User: How can a small protein grip a site that mixes exposed backbone, greasy side chains and charges of both signs? The target is a bacterial Cys-tRNA(Pro)/Cys-tRNA(Cys) deacylase, and the binder is a 69-residue minibinder.

Target: MTPGIKSAKKAGIKYEILTYDHDPRTTAYGEEAAEKLGLDPERVFKTLVAEVDGSTLVVCVIPVSRMLDLKMVAKTLKAKRAVMADKNNVQRTTGYVLGGVSPLGQKKRLQTLVDSSALDHESILVSAGRRGMDIALAPRDLAKLTTGTFVDIAR

Starting binder: DDLDEDFDSDDPRARRAWRDFVRVLRRFLGGDRLSREQQEWLRRRFRRLMRRDPDLDAQEILNRLFDMR

Co-folded model of the target and the binder:
């Protein structure tokens, strides 16, 4: 049981675990999840970590079908610049391996932004914290568990 | 890992975009290597992406072609 699943279970929220046979050759882990689960890509979300103003890590949860708008991330946080955080920093800080980064149960609690399109769905999917494993939950439960904010950060 | 090979395109802007992307990707990977299959997959997706969105910068390309899940 991953830290993300433990977090959801401990909170007593409604969730479902979905699994698929992960292909180690892909780097588009979220697109693979949507395809193999047979789900609308707008309902499946990927977790990205941005580095803001050279030091602050911010978790960004957006549909797998979209791109993170780093300018909007910086604007939302009243920061000068946002870039993608490097792989080793992400893995060290979140406690997850790339391809299985969950917004839930991270080793260090990070500021979390969830793309507002999540609110269009009764449930969304994010990584459960392991490659080939997703957790389905209500977007407001995700925000509650992460102390996350709904913002427009995907394009 | 032959990411240093020039991108197979007659368009110098696509070749420049590839080099810029590889620089950002190497920093992101922190010295880790991609398999030959991952590199081929990445080149195919980069080509498709540049046809649709030729004005993306290297950070935008990275966040489109690599996610953390």
């Amino acid at each position: 049981m991953t830290p993300g699943i433990k977090s959801a279970k401990k909170a007593g929220i409604k969730y479902e675990i979905l699994t698929y046979d992960h292909d180690p050759r892909t780097t588009a882990y979220g697109e693979e999840a949507a395809e193999k689960l047979g789900l609308d890509p707008e309902r499946v979300f990927k977790t990205l970590v941005a580095e803001v103003d050279g030091s602050t890590l911010v978790v960004c949860v957006i549909p797998v079908s979209r791109m993170l708008d780093l300018k909007m991330v910086a604007k939302t946080l009243k920061a000068k610049r946002a870039v993608m955080a490097d792989k080793n920093n992400v893995q060290r800080t979140t406690g997850y391996v790339l391809g299985g980064v969950s917004p839930l149960g991270q080793k260090k609690r990070l500021q979390t932004l969830v793309d507002s399109s999540a609110l269009d769905h009764e449930s969304i999917l994010v990584s459960a914290g392991r490659r080939g494993m997703d957790i389905a939950l209500a977007p407001r439960d995700l925000a509650k568990l992460t102390t996350g904010t709904f913002v427009d950060i995907a394009r | 890992d032959d990411l240093d090979e020039d991108f197979d395109s007659d368009d110098p802007r696509a070749r420049r975009a590839w080099r810029d992307f590889v620089r950002v990707l190497r920093r992101f990977l922190g010295g880790d290597r991609l398999s030959r299959e991952q590199q081929e997959w990445l080149r195919r997706r980069f080509r498709r992406l540049m046809r649709r969105d030729p004005d993306l910068d290297a950070q935008e390309i990275l966040n489109r072609l690599f996610d953390m899940r």

Reply: It needs to pair with that backbone, cover the nonpolar patches and complement the charges. Every structure and outcome here is predicted, not measured. Each variant alters the working design, the best binder so far, and replaces it only by coming out ahead.

User: Does swapping Asp67 to Pro and Met68 to Gln leave affinity intact?

Reply: No, predicted affinity drops sharply. Asp67 hydrogen-bonds to the backbone of target Tyr29 and Gly30, while Met68 nestles among target Leu48, Val90 and Leu98. The variant has no reliable pose. Proline cannot make those side-chain bonds, but either swap could be responsible.

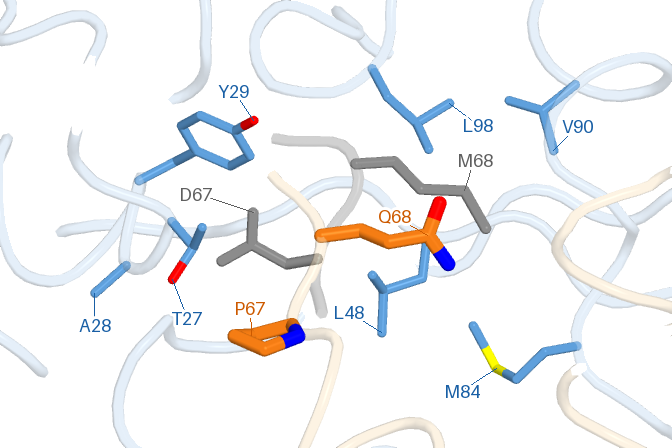
Asp67 to Pro and Met68 to Gln near target Tyr29 and Leu48, with old side chains gray, new ones orange and target residues blue. The close-ups each come from a single predicted structure, whose polar contacts are dashed; only those that persist from model to model count as bonds in the text.

User: How do Asp53 to Arg and Arg64 to Tyr change affinity?

Reply: They probably lower it. Asp53 has no lasting target contact, and Arg64 rests on target Met67. The variant's placement is too uncertain to explain the loss.

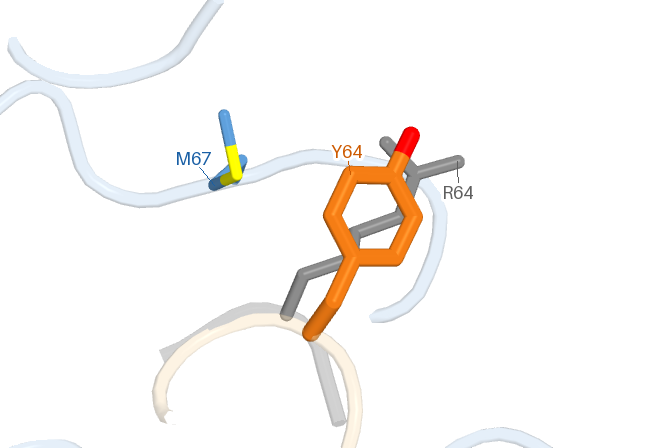
Arg64 to Tyr beside target Met67.

User: Where does the variant with Asp6 to Asn and Met68 to Gln stand?

Reply: Behind the working design in predicted binding, with no dependable pose. Asp6 makes no steady contact, so suspicion falls on putting a polar amide in Met68's greasy pocket, though that swap is not isolated.

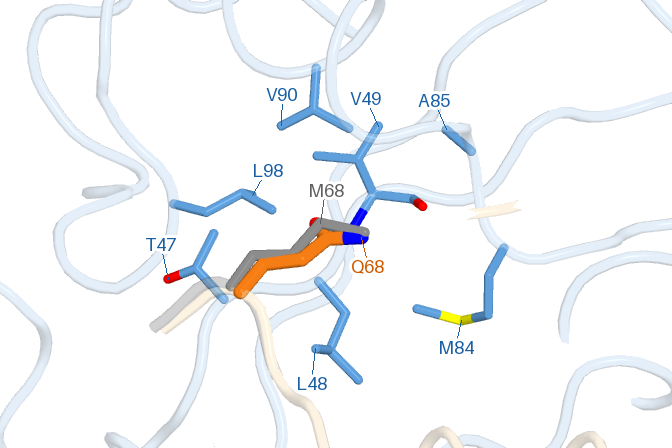
Met68 to Gln among target Leu48, Val90 and Leu98.

User: Does Leu56 to Ala preserve affinity?

Reply: Predicted affinity actually rises, so Ala56 is carried forward. Leu56 lies against target Met67, whereas alanine only grazes it and target Arg155. Binder Asp53 gains a salt bridge to that arginine, and Gln59 reaches target Leu70, although the tail loses some contacts. The smaller side chain may let its neighbors settle closer.

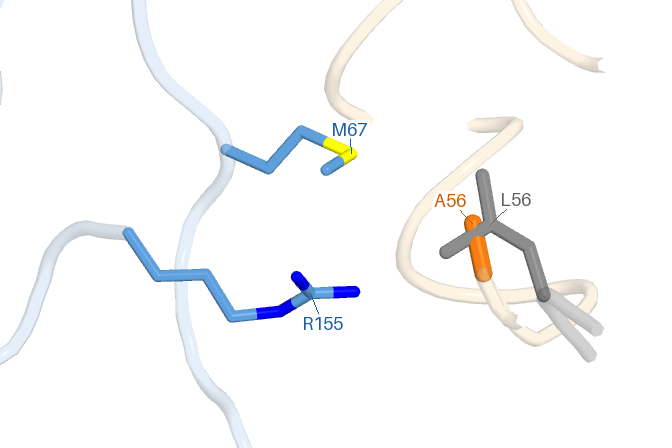
Leu56 to Ala near target Met67 and Arg155.

User: With Ala56 in place, how do Asp53 to Arg and Arg64 to Tyr change affinity?

Reply: They probably raise it, and both are kept. Arg64 here pairs with target Glu31 but sits near the like-charged target Lys46. Tyrosine removes both interactions and lies against target Arg66 and Met67. Arg53 bonds to the backbone of target Arg155 despite their matching charges, and binder Asp55 takes over the salt bridge. The same pair loses alongside Leu56, so its value depends on its surroundings.

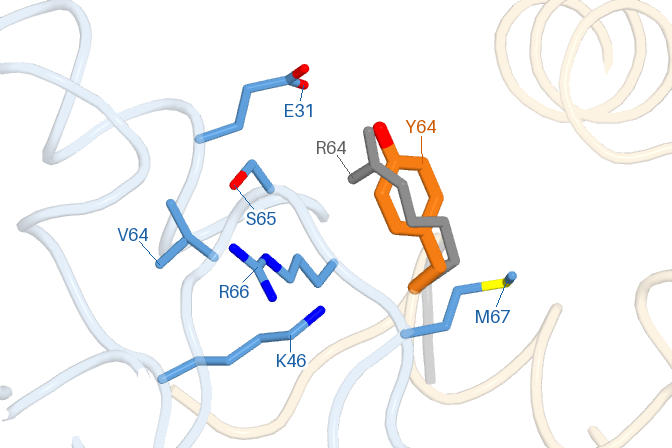
Arg64 to Tyr near target Glu31, Lys46, Arg66 and Met67.

User: Where do Phe28 to Tyr and Tyr64 to Ser leave the binder?

Reply: Behind, by prediction. Tyr28 keeps phenylalanine's contacts with target Ala85 through Lys87 and Leu98. Ser64 still touches target Met67 but loses Arg66. Reduced coverage there is a plausible cause, though the new hydroxyl at 28 may also matter.

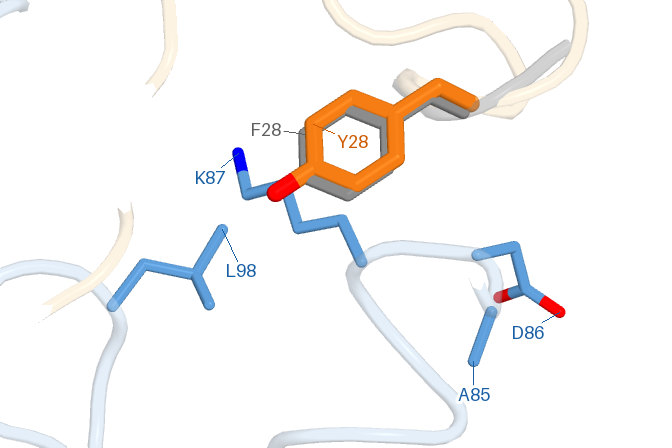
Phe28 to Tyr beside target Ala85, Asp86, Lys87 and Leu98.

User: Does affinity survive Asn63 to Phe?

Reply: No, it is predicted to fall steeply. Asn63 fits against target Leu48, Leu68 and Met84 and hydrogen-bonds to the backbone of that Leu68. Phenylalanine cannot make this bond and is probably too bulky. No credible pose remains.

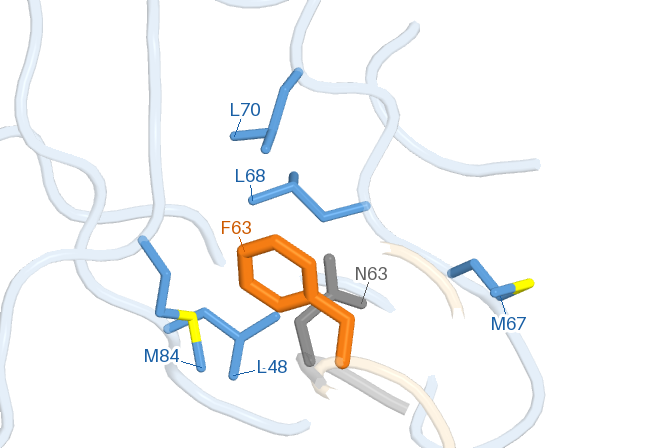
Asn63 to Phe among target Leu48, Leu68 and Met84.

User: What do Arg53 to Ala and Asp67 to Ala do to affinity?

Reply: They probably lower it. Ala53 loses the bond to target Arg155 and only brushes target Met67. Ala67 gives up the bonds to target Tyr29 and Gly30, whose backbone suits a carboxylate, and just skims target Leu48. Either loss could account for the result.

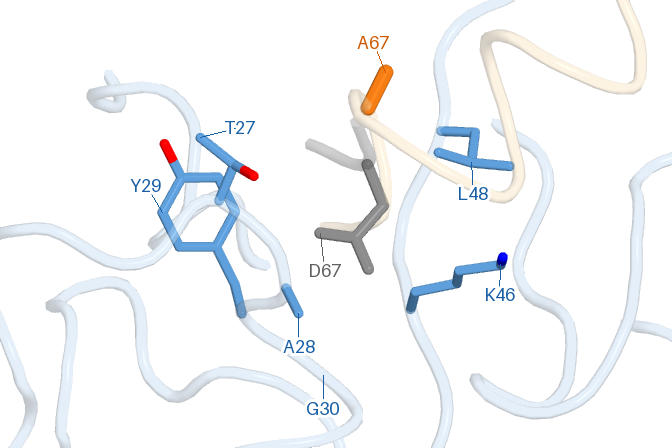
Asp67 to Ala near target Tyr29, Gly30 and Lys46.

User: Where does the variant with Asp32 to Trp and Arg45 to Phe stand?

Reply: Far behind in predicted binding, without a trustworthy pose. Asp32 forms a salt bridge with target Lys87, and Arg45 forms one with target Glu31. Neutral rings can replace neither, which may explain the drop.

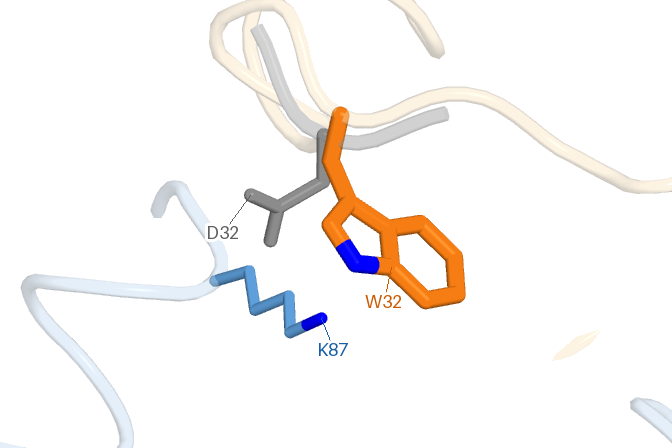
Asp32 to Trp near target Lys87, with the variant laid onto the earlier design's pose.

User: Does Asn63 to Trp leave affinity intact?

Reply: No, predicted affinity plunges, and the pose is unresolved. As with phenylalanine, a large ring probably cannot fit where asparagine reaches the backbone of target Leu68.

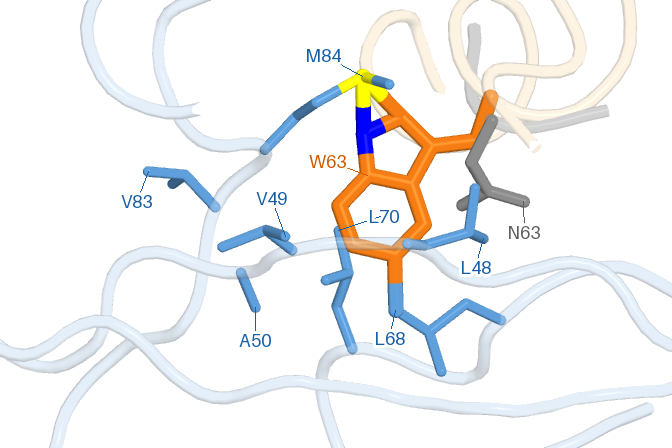
Asn63 to Trp among target Leu48, Leu68 and Met84.

User: How do Trp41 to Tyr and Met68 to Gln change affinity?

Reply: They probably raise it, and both join the working design. Trp41 only skims target Thr26 and Thr27, while tyrosine settles on target Ala28. Gln68 retains most of methionine's packing and adds hydrogen bonds to the backbone of target Val49 and Val101. The pocket thus seems able to satisfy an amide. Gln68 also appears in earlier losing variants, however, and neither swap can take sole credit.

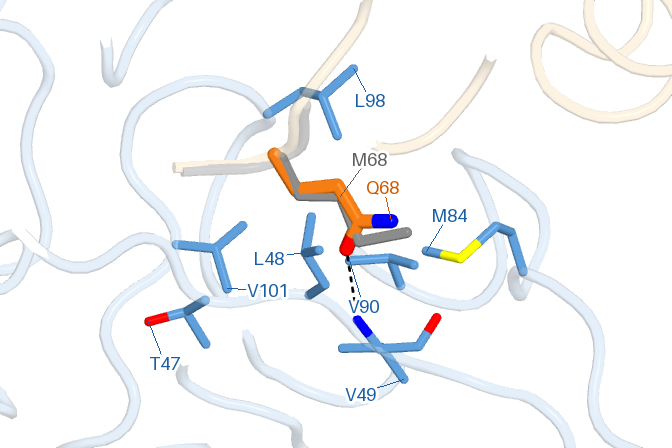
Met68 to Gln among target Leu48, Val49, Leu98 and Val101.

User: Where do Tyr64 to Arg and Gln68 to Met put the binder?

Reply: Behind, as modelled. Arg64 bonds to the backbone of target Ser65 but leaves target Arg66. Met68 fills the pocket without the bonds to target Val49 and Val101. Since Tyr41 remains, at least one of Tyr64 and Gln68 appears to help.

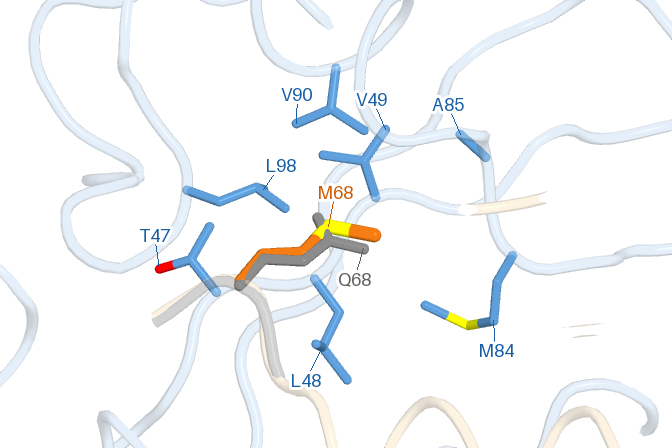
Gln68 to Met among target Leu48, Val49 and Val90.

User: Does Arg69 to Lys maintain affinity?

Reply: Yes, predicted affinity is about the same, so Arg69 stays. Lysine loses the bonds to target Phe45 and Thr47 but keeps the salt bridge with target Asp134. The positive charge may be what counts most.

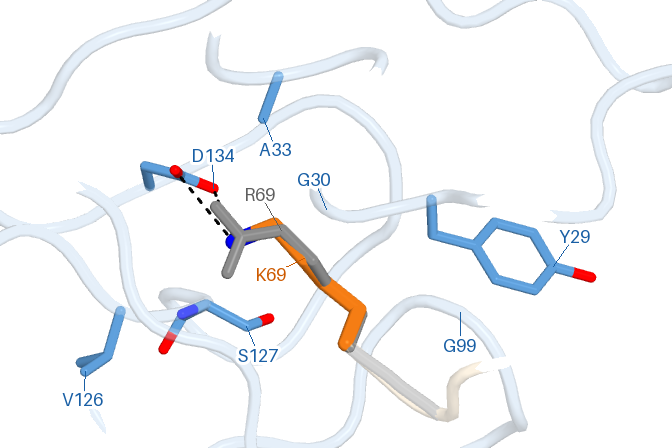
Arg69 to Lys near target Tyr29, Ser127 and Asp134.

User: How do Asp67 to Tyr and Arg69 to Ala affect affinity?

Reply: They probably lower it. Tyr67 leans on target Leu48, abandoning target Tyr29 and Gly30. Ala69 touches only target Gly99, with no salt bridge. Between them, Gln68 loses its hydrogen bonds, suggesting that its neighbors hold it in position.

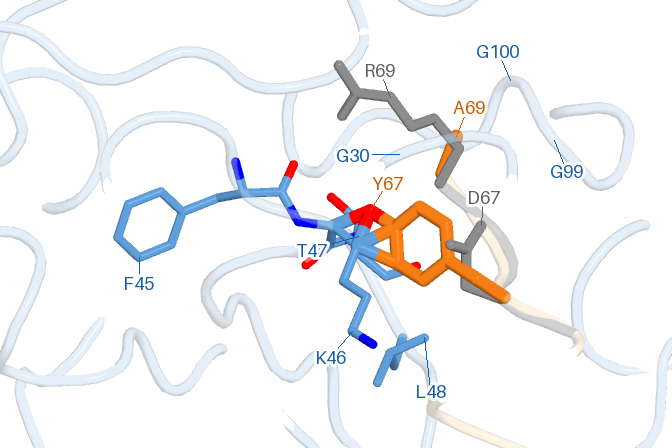
Asp67 to Tyr and Arg69 to Ala near target Gly30, Leu48 and Gly99.

User: Where does the variant with Val24 to Ala and Asn63 to Ser stand?

Reply: About level in predicted binding, so it is not adopted. Position 24 has no steady contact either way. Ser63 loses touch with target Leu48 but preserves the bond to target Leu68, consistent with a need for a small hydrogen-bonding side chain.

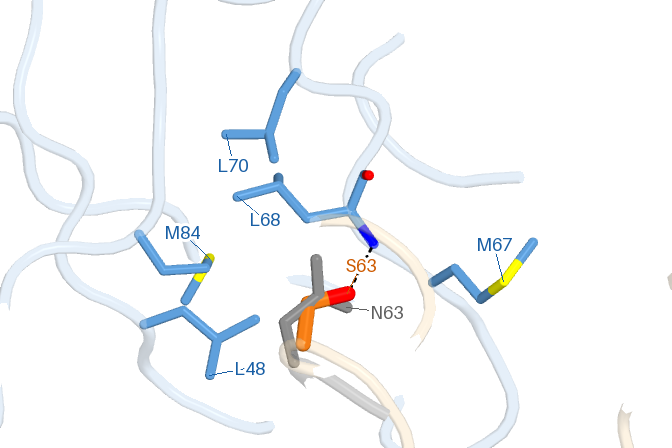
Asn63 to Ser among target Leu48, Leu68 and Met84.

User: Do Gln38 to Met and Gln59 to Leu leave affinity intact?

Reply: No, computed affinity drops greatly, with no convincing pose. Gln38 rests on target Thr27. Gln59 lies against target Leu70 and Val83 and bonds to the backbone of target Met84. Leucine cannot supply that bond, a possible cause, though the swaps are not separated.

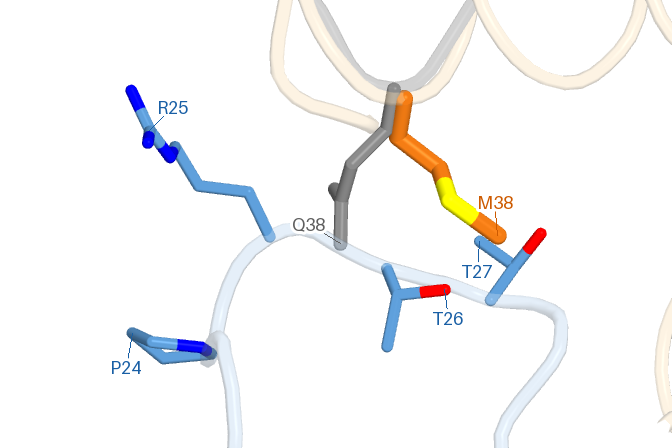
Gln38 to Met near target Arg25 and Thr27.

User: How does Leu65 to His change affinity?

Reply: It probably lowers it. Both residues bond to target Thr27 through their own backbone. Elsewhere, binder Tyr64 slips off target Arg66 while other contacts form, so the interface offers no clear explanation.

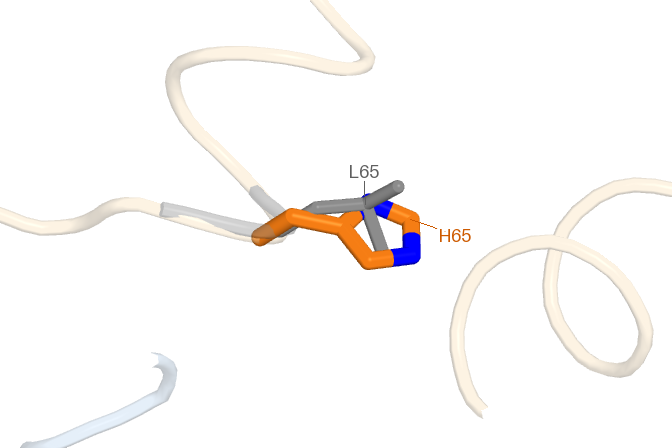
Leu65 to His, with no target residue close enough to be drawn.

User: Where does the Glu37 to Asp variant stand?

Reply: Roughly level by prediction, and Glu37 stays. Both acids lie against target Arg25, so side-chain length seems to matter little.

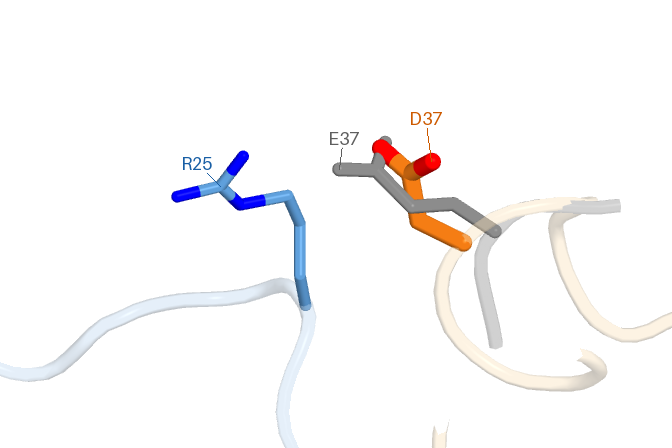
Glu37 to Asp beside target Arg25.

User: Does Arg45 to Gly preserve affinity?

Reply: No, predicted affinity falls sharply, and no reliable pose emerges. Glycine removes the packing on target Ala28 and the salt bridge with target Glu31, and may also loosen the binder's second helix. This swap alone shows that the prediction depends on position 45.

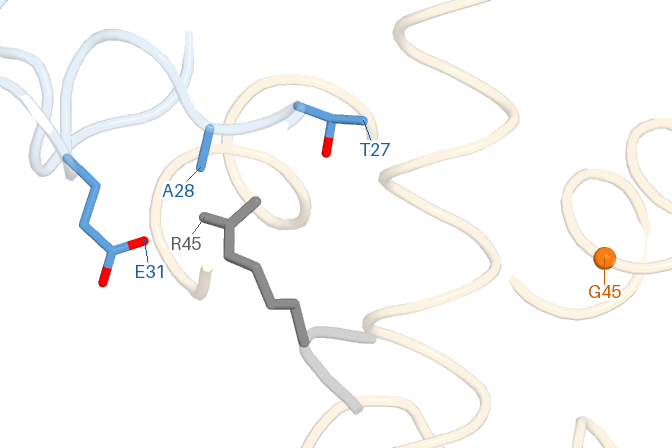
Arg45 to Gly near target Ala28 and Glu31, with the variant laid onto the earlier design's pose.

User: Which design is best overall, and what does this target want?

Reply: The best carries Trp41 to Tyr, Asp53 to Arg, Leu56 to Ala, Arg64 to Tyr and Met68 to Gln. It is predicted to bind far better than the start, with a confidently modelled interface.

Final binder: DDLDEDFDSDDPRARRAWRDFVRVLRRFLGGDRLSREQQEYLRRRFRRLMRRRPDADAQEILNYLFDQR

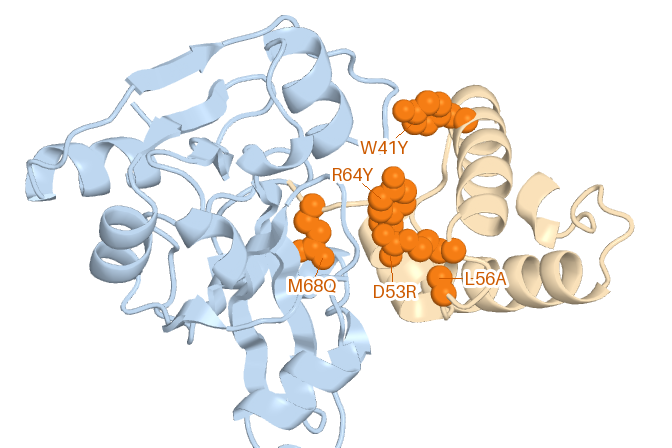
The final complex, with the target pale blue, the binder pale orange and side chains that differ from the start as orange spheres.

The predictions favor a binder tail that pairs with target backbone: Asp67 for target Tyr29 and Gly30, Gln68 for the pocket at target Val49, and arginine or lysine at 69 for target Asp134. They favor a small polar residue at 63, alanine over leucine at 56, and arginine at 45 facing target Glu31.

Support for binder Tyr41, Arg53, Tyr64 and Gln68, and for keeping Asp32 and Gln59, comes only from paired swaps. Binder Phe28 supplies further packing, and either acid serves at 37. The changes to avoid are large rings at 63, glycine at 45, histidine at 65, and combinations that strip away the tail's charges and hydrogen bonds.